# Residue replacements in an antibody Fv against 2'-deoxynucleoside 5'-phosphate N-hydrolase 1

The target is 2'-deoxynucleoside 5'-phosphate N-hydrolase 1: MNIYFCGSIRGGRQDVNIYQRIVKKLQQYGTVLTEHVSSGSLSEKGEDAALDGDKAIHDRDVEWLMMADVIVAEVTQPSLGVGYELGRAVALNKRVFCLFRPSSGKVLSAMIRGASTNSLFQVRDYTEDEVESILEKYFNTIGKN

The starting Fv, numbered sequentially along each chain: VH: QVQLQESGPGLVKPSETLSLTCTVSGFSISKSDWHWVRQAPGKGLEWLGVILKGGLVLYNTPFTSRLTISVDTSKNQFSLKLSSVTAADTAVYYCARDVIGILTHWGQGTLVTVSS VL: EIVLTQSPDFQSVTPKEKVTITCRASQSIRKLLHWYQQKPDQSPKLLIKHASELASGIPSRFSGSGSGTDFTLTINSLEAEDAATYYCQQGLAIPFTFGQGTKLEIK

Co-folded model of the target and the binder:
Amino acid sequence: MNIYFCGSIRGGRQDVNIYQRIVKKLQQYGTVLTEHVSSGSLSEKGEDAALDGDKAIHDRDVEWLMMADVIVAEVTQPSLGVGYELGRAVALNKRVFCLFRPSSGKVLSAMIRGASTNSLFQVRDYTEDEVESILEKYFNTIGKN
Amino acid sequence: QVQLQESGPGLVKPSETLSLTCTVSGFSISKSDWHWVRQAPGKGLEWLGVILKGGLVLYNTPFTSRLTISVDTSKNQFSLKLSSVTAADTAVYYCARDVIGILTHWGQGTLVTVSS
Amino acid sequence: EIVLTQSPDFQSVTPKEKVTITCRASQSIRKLLHWYQQKPDQSPKLLIKHASELASGIPSRFSGSGSGTDFTLTINSLEAEDAATYYCQQGLAIPFTFGQGTKLEIK
């Protein structure tokens, strides 16, 4: 099973710690593709300074979305990139599991929360202590189908 | 000109913790992703893990309980700690810089022997 | 995990001959396959990125091809300095994985 994990890394240490726990848990269920593979902010002069840096990242992440069997998204930190990827995933009829922490005090976009169904696109509010058990229940549920 | 250099003890006793540091020069460590790779004598390359920009660390599955990768931006260094080592952990350890999933720059490697 | 299988494991070759090394992936990695050269007692050195793009400073006798699951590294006119072990690496998925290596020796 190919699992694509996405989430904004701009939220600081709390987000990084929870993301590490999520990825570690996801590795029990399959091969984890992560958007966090680097495109280096410093490229080799002349060769890697090509304008295709953003295009290469975009095309690779779209390719990962296409290869994924399931997308897991931590959506607590607002991100245009994550939102775009979730929109593409819905259009591709991919299975999506969004995780949101209400304890952050943030409000999840209506575009993401409103997309939730009992089927392919699910949004789950969680506390950090629950994350491994929520993932286990989710993957056990989709593994029965 | 990006350069990487591994440093640390060359001999570690079984059950102890292997600890290595990679010193990066010519590039800010906060602006790239950094990997650890090892190679047992006469064997192939084995990927251990990566520390990404922003501090997210991803490990190869067999090492998730024993391996810690960390960064010290003030020293432009990143580190590896591998706990509960055995003779099977004897290897040359390399640090490497990631550019778009490509390991473009490698350190010289340092041999660590696990022996009593 | 994505397994990379190289062939052959070992090859004894004569200078100026054409050498071909293959790498097969257990699932499609599209073009995210990279080749490294490792000479004895040295660290790996990047040769080919994205299946077919020569890395900076690499002689034109090296070339790469393939996409999906089947990839090839070619040395068109082998030189004595090309005696080394060659590794493929996939950069698609965690964990990153390497092929088992192909050792070239000069006759």

All structures and outcomes here are computed predictions, not experimental measurements.

## Variant 1: VH V57→A

VH V57, in CDR-H2, only grazes target Q20. Would V57→A make the binder better?

Result: Probably, yes, and this variant becomes the baseline, the design on which further replacements are made. The backbone of VH A57 hydrogen-bonds to target Q20, and VH L52 gains contact with target V37. The smaller side chain may let the loop settle closer to the target helix.

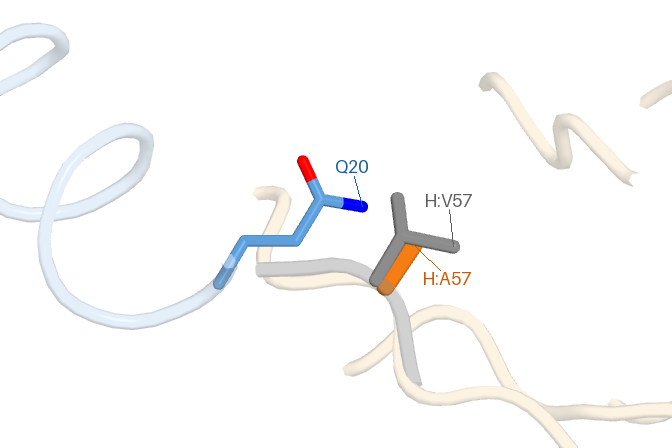
VH V57→A beside target Q20, with the old side chain gray, the new one orange and the target's residues blue. Dashes in these pictures mark polar contacts in a single prediction; the description keeps to bonds found in a majority of the models.

## Variant 2: VH I100→L

VH I100, in CDR-H3, hydrogen-bonds through its backbone to target R60. Is the Fv predicted to bind worse than the baseline after I100→L?

Result: No, predicted binding is about the same, and the baseline stands. VH L100 keeps the bond and rests against target I57 and R60. Exchanging two similar hydrophobic side chains seems to matter little in this setting.

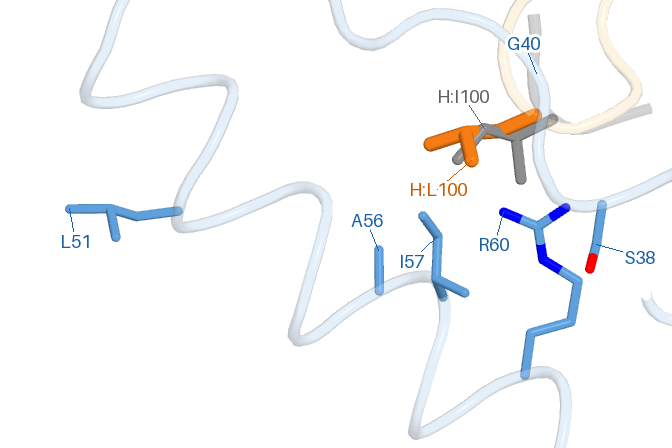
VH I100→L near target G40, L51, I57 and R60.

## Variant 3: VH F27→Y

VH F27, in CDR-H1, lies against target E44. Would you expect F27→Y to destabilise the complex?

Result: No, stability likely stays the same, and VH F27 is kept. The tyrosine only brushes target L42, and VL R30 loses contact with target M67. The added hydroxyl finds no hydrogen-bond partner on the target, which may be why it brings no benefit.

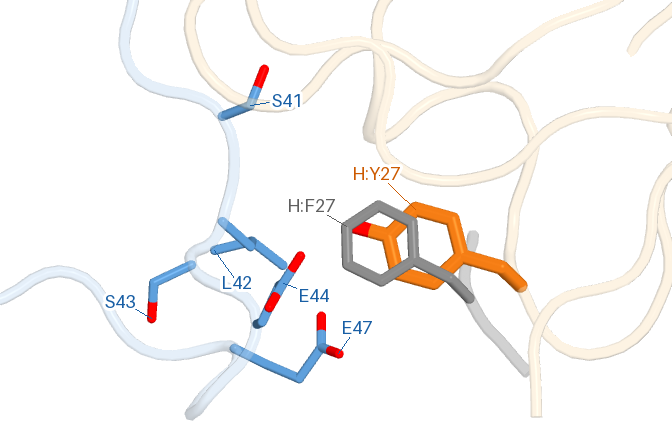
VH F27→Y beside target L42, S43 and E44.

## Variant 4: VH K53→I + VL R30→S

VH K53, in CDR-H2, touches target S39 and hydrogen-bonds to the backbone of target S39 and G40. VL R30, in CDR-L1, contacts target E63 and M67, forming a salt bridge with the glutamate. A colleague expects K53→I + R30→S to bind more poorly than the baseline. Do you agree?

Result: No, predicted binding is comparable, and neither replacement is kept. The pose shifts: VH I53 meets target V37, while VL S30 hydrogen-bonds to target E63 and still touches M67. VH L52 loses target H36 and V37, and VH L56 also loses H36. The gains and losses plausibly cancel.

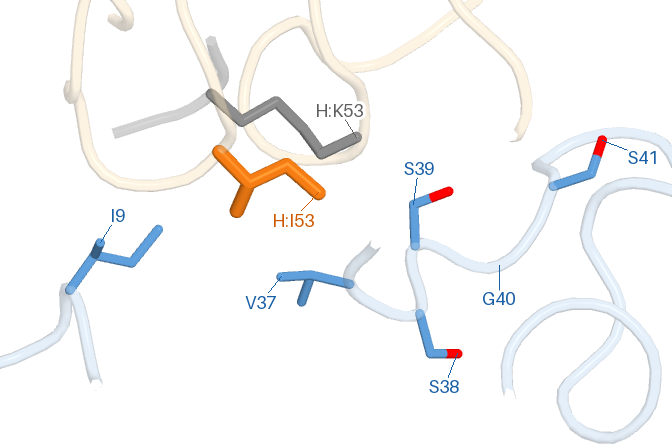
VH K53→I near target V37, S39 and G40.

## Variant 5: VH V99→Y + VL I94→L

VH V99, in CDR-H3, has marginal contact with target S41. VL I94, in CDR-L3, shares a backbone-to-backbone hydrogen bond with target V32 and leans on target V37. Would V99→Y + I94→L likely compromise the hold on the target?

Result: Yes, likely severely, so the baseline stays. No reliable bound arrangement emerges, and neither replacement can be blamed alone. One possibility is that β-branched isoleucine holds the backbone against the target strand better than leucine does.

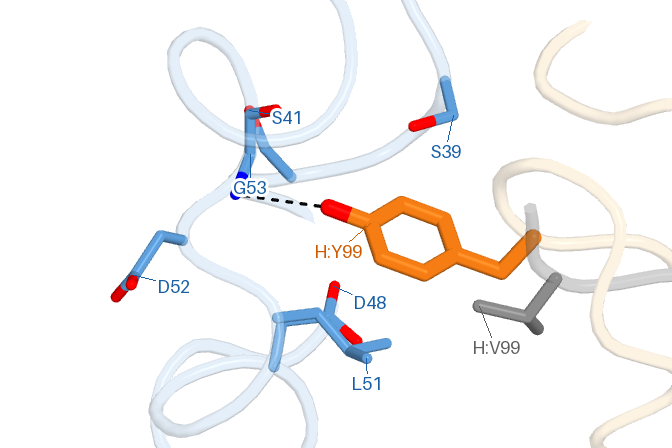
VH V99→Y with target S41, D48, L51 and D52.

## Variant 6: VL A93→R

VL A93, in CDR-L3, lightly touches target strand residues T31, V32 and L33. Would A93→R make the binder better?

Result: Probably not; it looks far worse and is dropped. The Fv can no longer be placed on the target with confidence. A long, charged side chain may not fit where the loop runs so close to the strand.

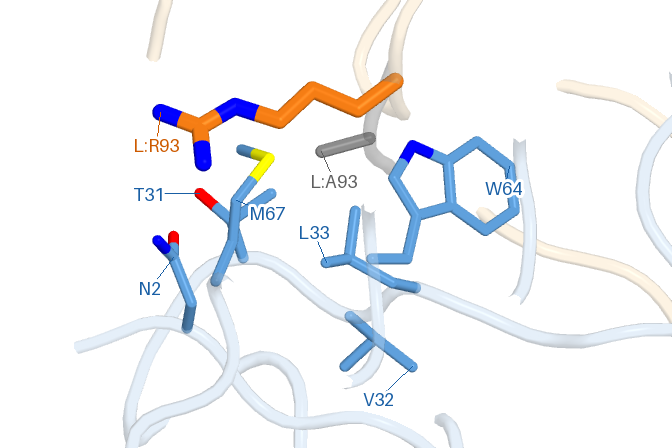
VL A93→R with target T31, V32, L33, W64 and M67.

## Variant 7: VH K31→H + VL A93→Y

VH K31, in CDR-H1, just reaches target S41, while VL A93 skims target T31, V32 and L33. Is the Fv predicted to bind worse than the baseline after K31→H + A93→Y?

Result: Yes, it is predicted to bind far worse, and both are discarded. There is no dependable structure to inspect. Crowding by tyrosine would fit the result for arginine at VL 93, but the histidine's share is unknown.

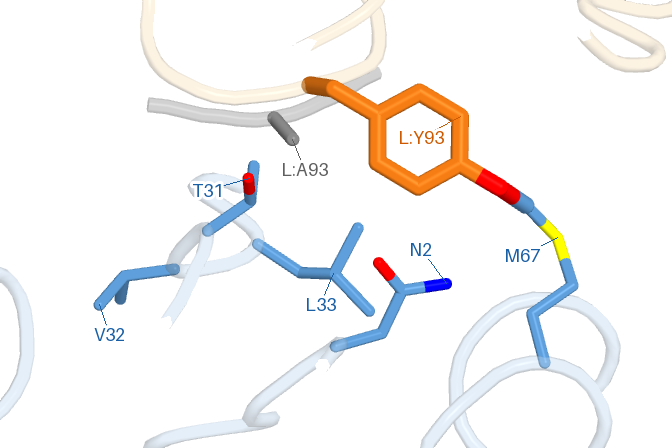
VL A93→Y with target N2, T31, V32, L33 and M67.

## Variant 8: VL A93→T

The methyl group of VL A93 sits at the edge of target T31, V32 and L33. Would you expect the modest enlargement A93→T to destabilise the complex?

Result: Yes, the complex is likely much destabilised, and alanine stays. The binding geometry is again uncertain. Since even threonine fails, the position probably has very little spare room.

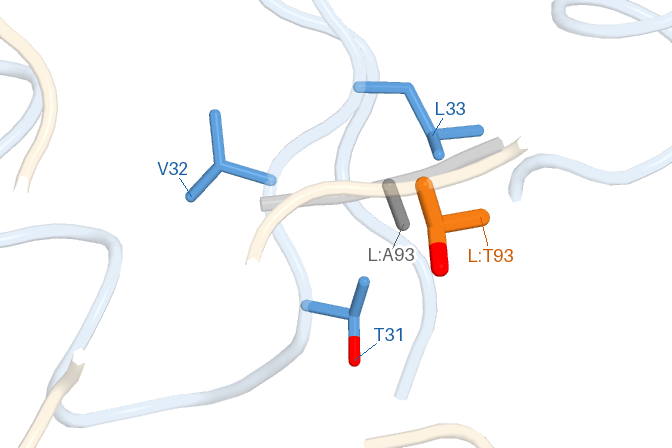
VL A93→T beside target T31, V32 and L33.

## Variant 9: VH L52→F

VH L52, in CDR-H2, rests on target H36 and V37. A colleague expects L52→F to bind more poorly than the baseline. Is that so?

Result: No, it is predicted to bind more strongly and becomes the baseline. VH F52 touches the same residues, while VL I94 loses contact with target V37. The broader aromatic ring probably covers this histidine and valine patch more fully.

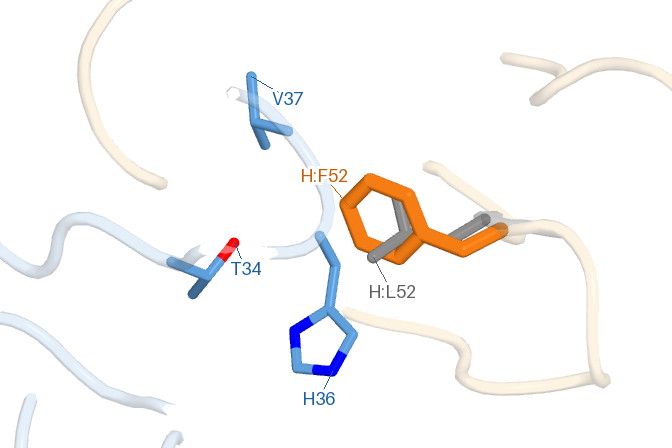
VH L52→F beside target T34, H36 and V37.

## Variant 10: VL I94→F

VL I94 still pairs its backbone with that of target V32. Would I94→F likely compromise the hold on the target?

Result: Yes, likely by a wide margin, so isoleucine stays. The prediction settles on no convincing complex. Although the bond belongs to the backbone, a bulky ring may prevent the alignment it needs.

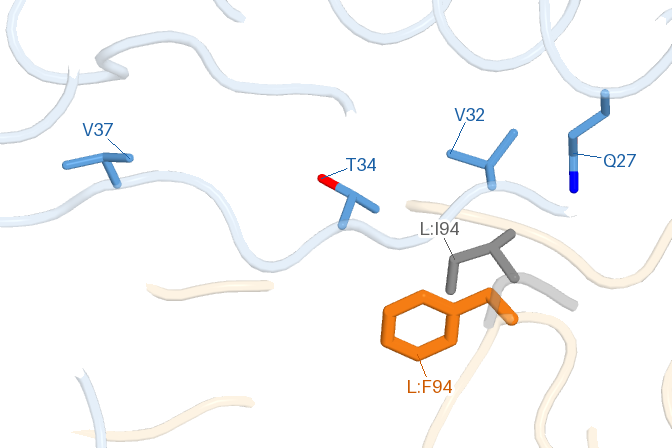
VL I94→F with target Q27, V32, T34 and V37.

## Variant 11: VH G54→N + VH V99→R

VH G54, in CDR-H2, makes faint contact with target I9 and V16, and VH V99 now lies against target L42. Would G54→N + V99→R make the binder better?

Result: Probably, yes, and both enter the baseline. VH N54 hydrogen-bonds to target H36 and the I9 backbone. VH R99 forms salt bridges with target E47 and D52, bonds to the backbone of target S41 and D48, and lies along target S43 and L51. VH K31 gains packing and a backbone bond with target L42, and VH K53 bonds to the target G40 backbone. Arginine's reach and positive charge appear to suit this acidic stretch, but either replacement could supply the gain.

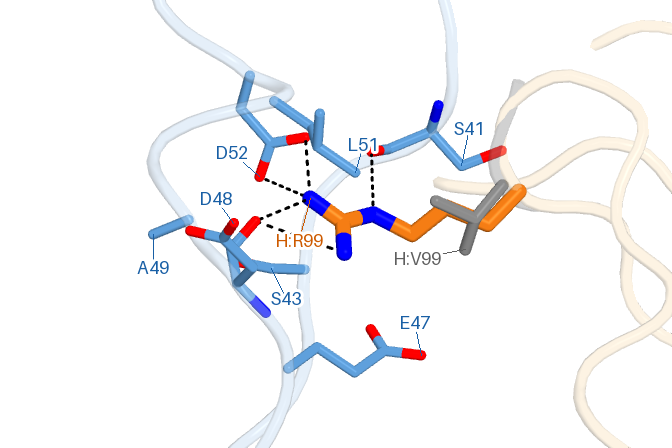
VH V99→R among target S41, S43, E47, D48, L51 and D52.

## Variant 12: VL L32→F + VL I94→F

VL L32, in CDR-L1, contacts target W64, and VL I94 makes its backbone bond with target V32. Is the Fv predicted to bind worse than the baseline after L32→F + I94→F?

Result: Yes, predicted binding is far worse, and neither is kept. VL F32 meets target R60 and E63 instead, while VL F94 loses the bond and only grazes target T31 and V32. VH K31 lets go of target L42, and VH D33 loses its bond to target S41. Given its earlier result alone, VL F94 is the likelier cause.

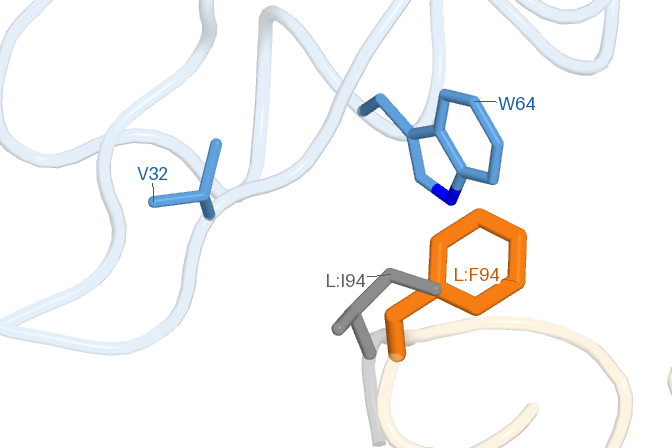
VL I94→F near target V32 and W64, with the old binder laid onto the new pose.

## Variant 13: VH K31→D + VH I100→L

VH K31 holds target L42 through packing and a backbone bond, and VH I100 now nestles against target G40, L51 and R60. Would you expect K31→D + I100→L to destabilise the complex?

Result: Yes, the complex is likely destabilised, and the baseline stands. VH D31 keeps its hold and adds target S43, but VH L100 retains only target R60. VH R99 gains a salt bridge to target E44 and packing with D52, yet VH F27, D33 and R97 lose links to target E44, S41 and L42, respectively. Aspartate may suit this acidic region poorly, though the leucine, harmless earlier, could matter on this baseline.

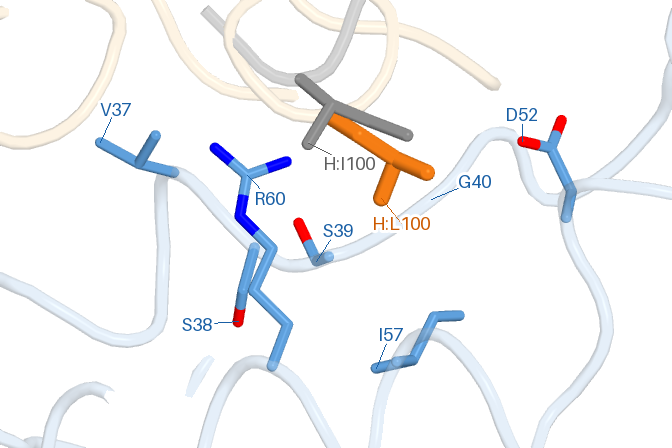
VH I100→L near target G40, D52, I57 and R60.

## Variant 14: VL I94→F

VL I94 remains backbone-bonded to target V32, with VH N54 and R99 now in place. A colleague expects I94→F alone to weaken binding on this baseline. What is your opinion?

Result: The prediction sides with your colleague: binding looks far weaker, and the replacement is rejected. No trustworthy pose is found. The added VH contacts apparently cannot make up for a poor fit at the target strand.

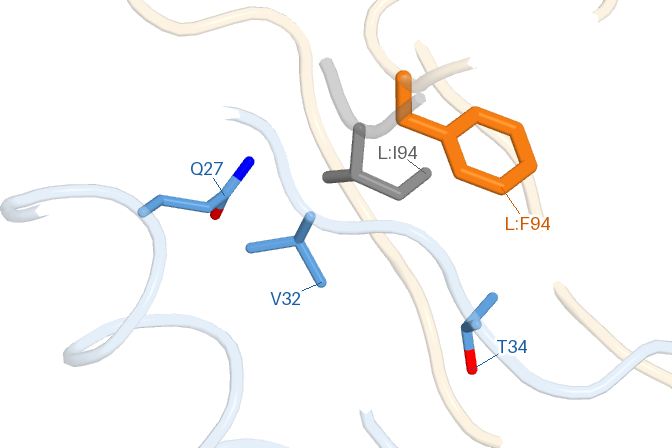
VL I94→F with target Q27, V32 and T34.

## Variant 15: VH D98→L

VH D98, in CDR-H3, hydrogen-bonds through its backbone to target S41. Would D98→L likely compromise the hold on the target?

Result: Unlikely; the hold probably stays the same, and the baseline is unchanged. VH L98 keeps the bond, VH D33 gains one to target S41, and VH I100 loses contact with target G40. The position seems to contribute mainly through its backbone.

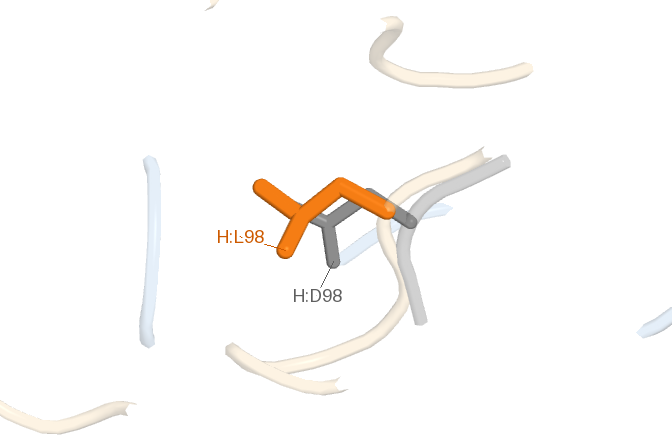
VH D98→L, with no target residue close enough to be drawn.

## Variant 16: VH R97→Y

VH R97, in CDR-H3, forms a salt bridge with target E47 and hydrogen-bonds to the target L42 backbone. Would R97→Y make the binder better?

Result: Probably not; it looks worse, so arginine stays. VH Y97 instead touches and hydrogen-bonds to target S41. VH K31 loses its hold on target L42, and VH D33 its backbone bond to target S41. A neutral ring probably cannot replace the charge pairing that steadies this loop.

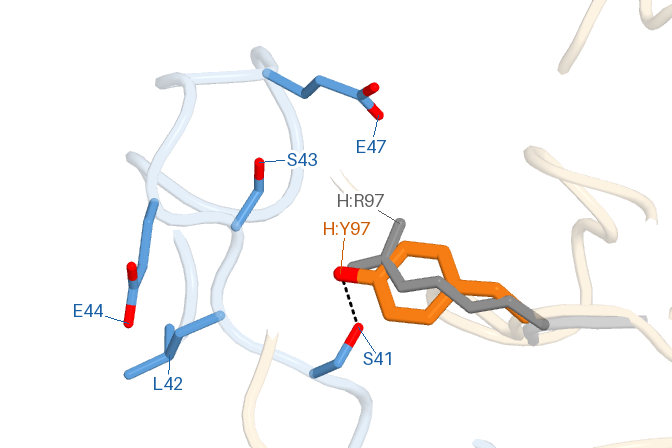
VH R97→Y near target S41, L42 and E47.

## Variant 17: VH K31→G

VH K31 lies against target L42, and their backbones share a hydrogen bond. Is the Fv predicted to bind worse than the baseline after K31→G?

Result: Yes, it is predicted to bind worse, and lysine is kept. VH G31 merely brushes target G40, while VH F27, D33 and R97 lose links to target E44, S41 and L42, respectively. Glycine removes side-chain packing and may leave CDR-H1 too flexible to support neighbouring contacts.

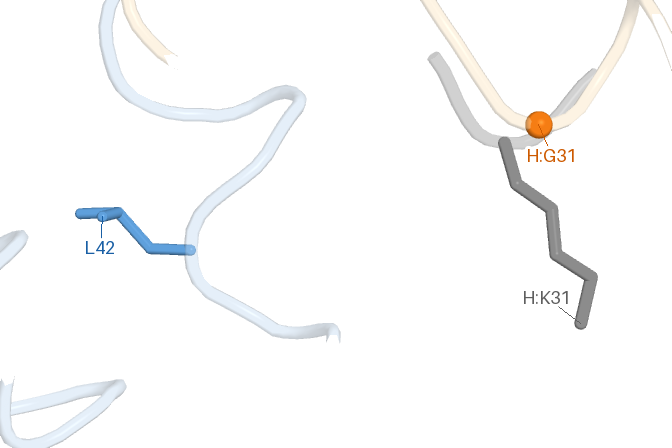
VH K31→G beside target L42.

## The final design

The best design overall is variant 11, carrying VH L52→F + G54→N + V57→A + V99→R with VL unchanged. It is predicted to be far better than the starting Fv, with moderate confidence in the modelled interface.

Its sequence: VH: QVQLQESGPGLVKPSETLSLTCTVSGFSISKSDWHWVRQAPGKGLEWLGVIFKNGLALYNTPFTSRLTISVDTSKNQFSLKLSSVTAADTAVYYCARDRIGILTHWGQGTLVTVSS VL: EIVLTQSPDFQSVTPKEKVTITCRASQSIRKLLHWYQQKPDQSPKLLIKHASELASGIPSRFSGSGSGTDFTLTINSLEAEDAATYYCQQGLAIPFTFGQGTKLEIK

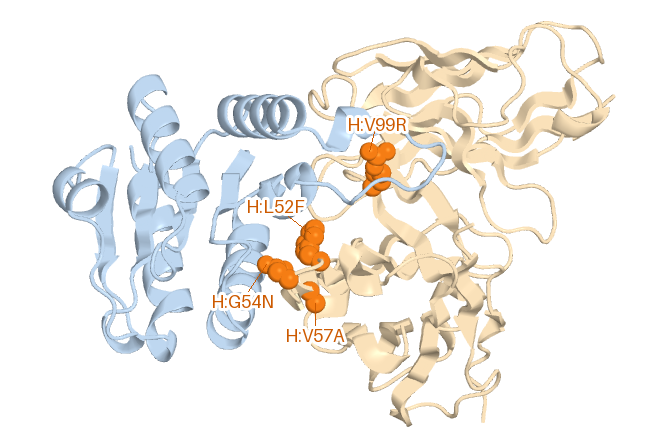
The whole final complex, with the target pale blue, the binder pale orange and the side chains that differ from the start as orange spheres.

## What this target wants from a binder

Along the acidic target stretch from S41 to D52, the predictions favor long, positively charged side chains. VH R97 and R99 supply salt bridges and bonds to the target backbone, while VH K31 holds target L42. Tyrosine at VH 97 and glycine at VH 31 are disfavored, and aspartate at VH 31 is suspect.

In CDR-H2, they favor an aromatic ring at VH 52 over target H36 and V37, and a small residue at VH 57 beside target Q20. Asparagine at VH 54 adds hydrogen bonds, though its benefit cannot be separated from that of VH R99.

At the target strand from T31 to L33, they favor keeping the small VL A93 and the β-branched VL I94. Larger residues at VL 93 and phenylalanine at VL 94 are the clearest things to avoid, and every variant altering either position looks far worse. By contrast, VH 27 tolerates tyrosine and VH 98 leucine, without predicted gain. A backbone contact alone therefore does not show that a side chain is free to change: VH 98 accepts a very different residue, whereas VL 94 appears to need a particular shape.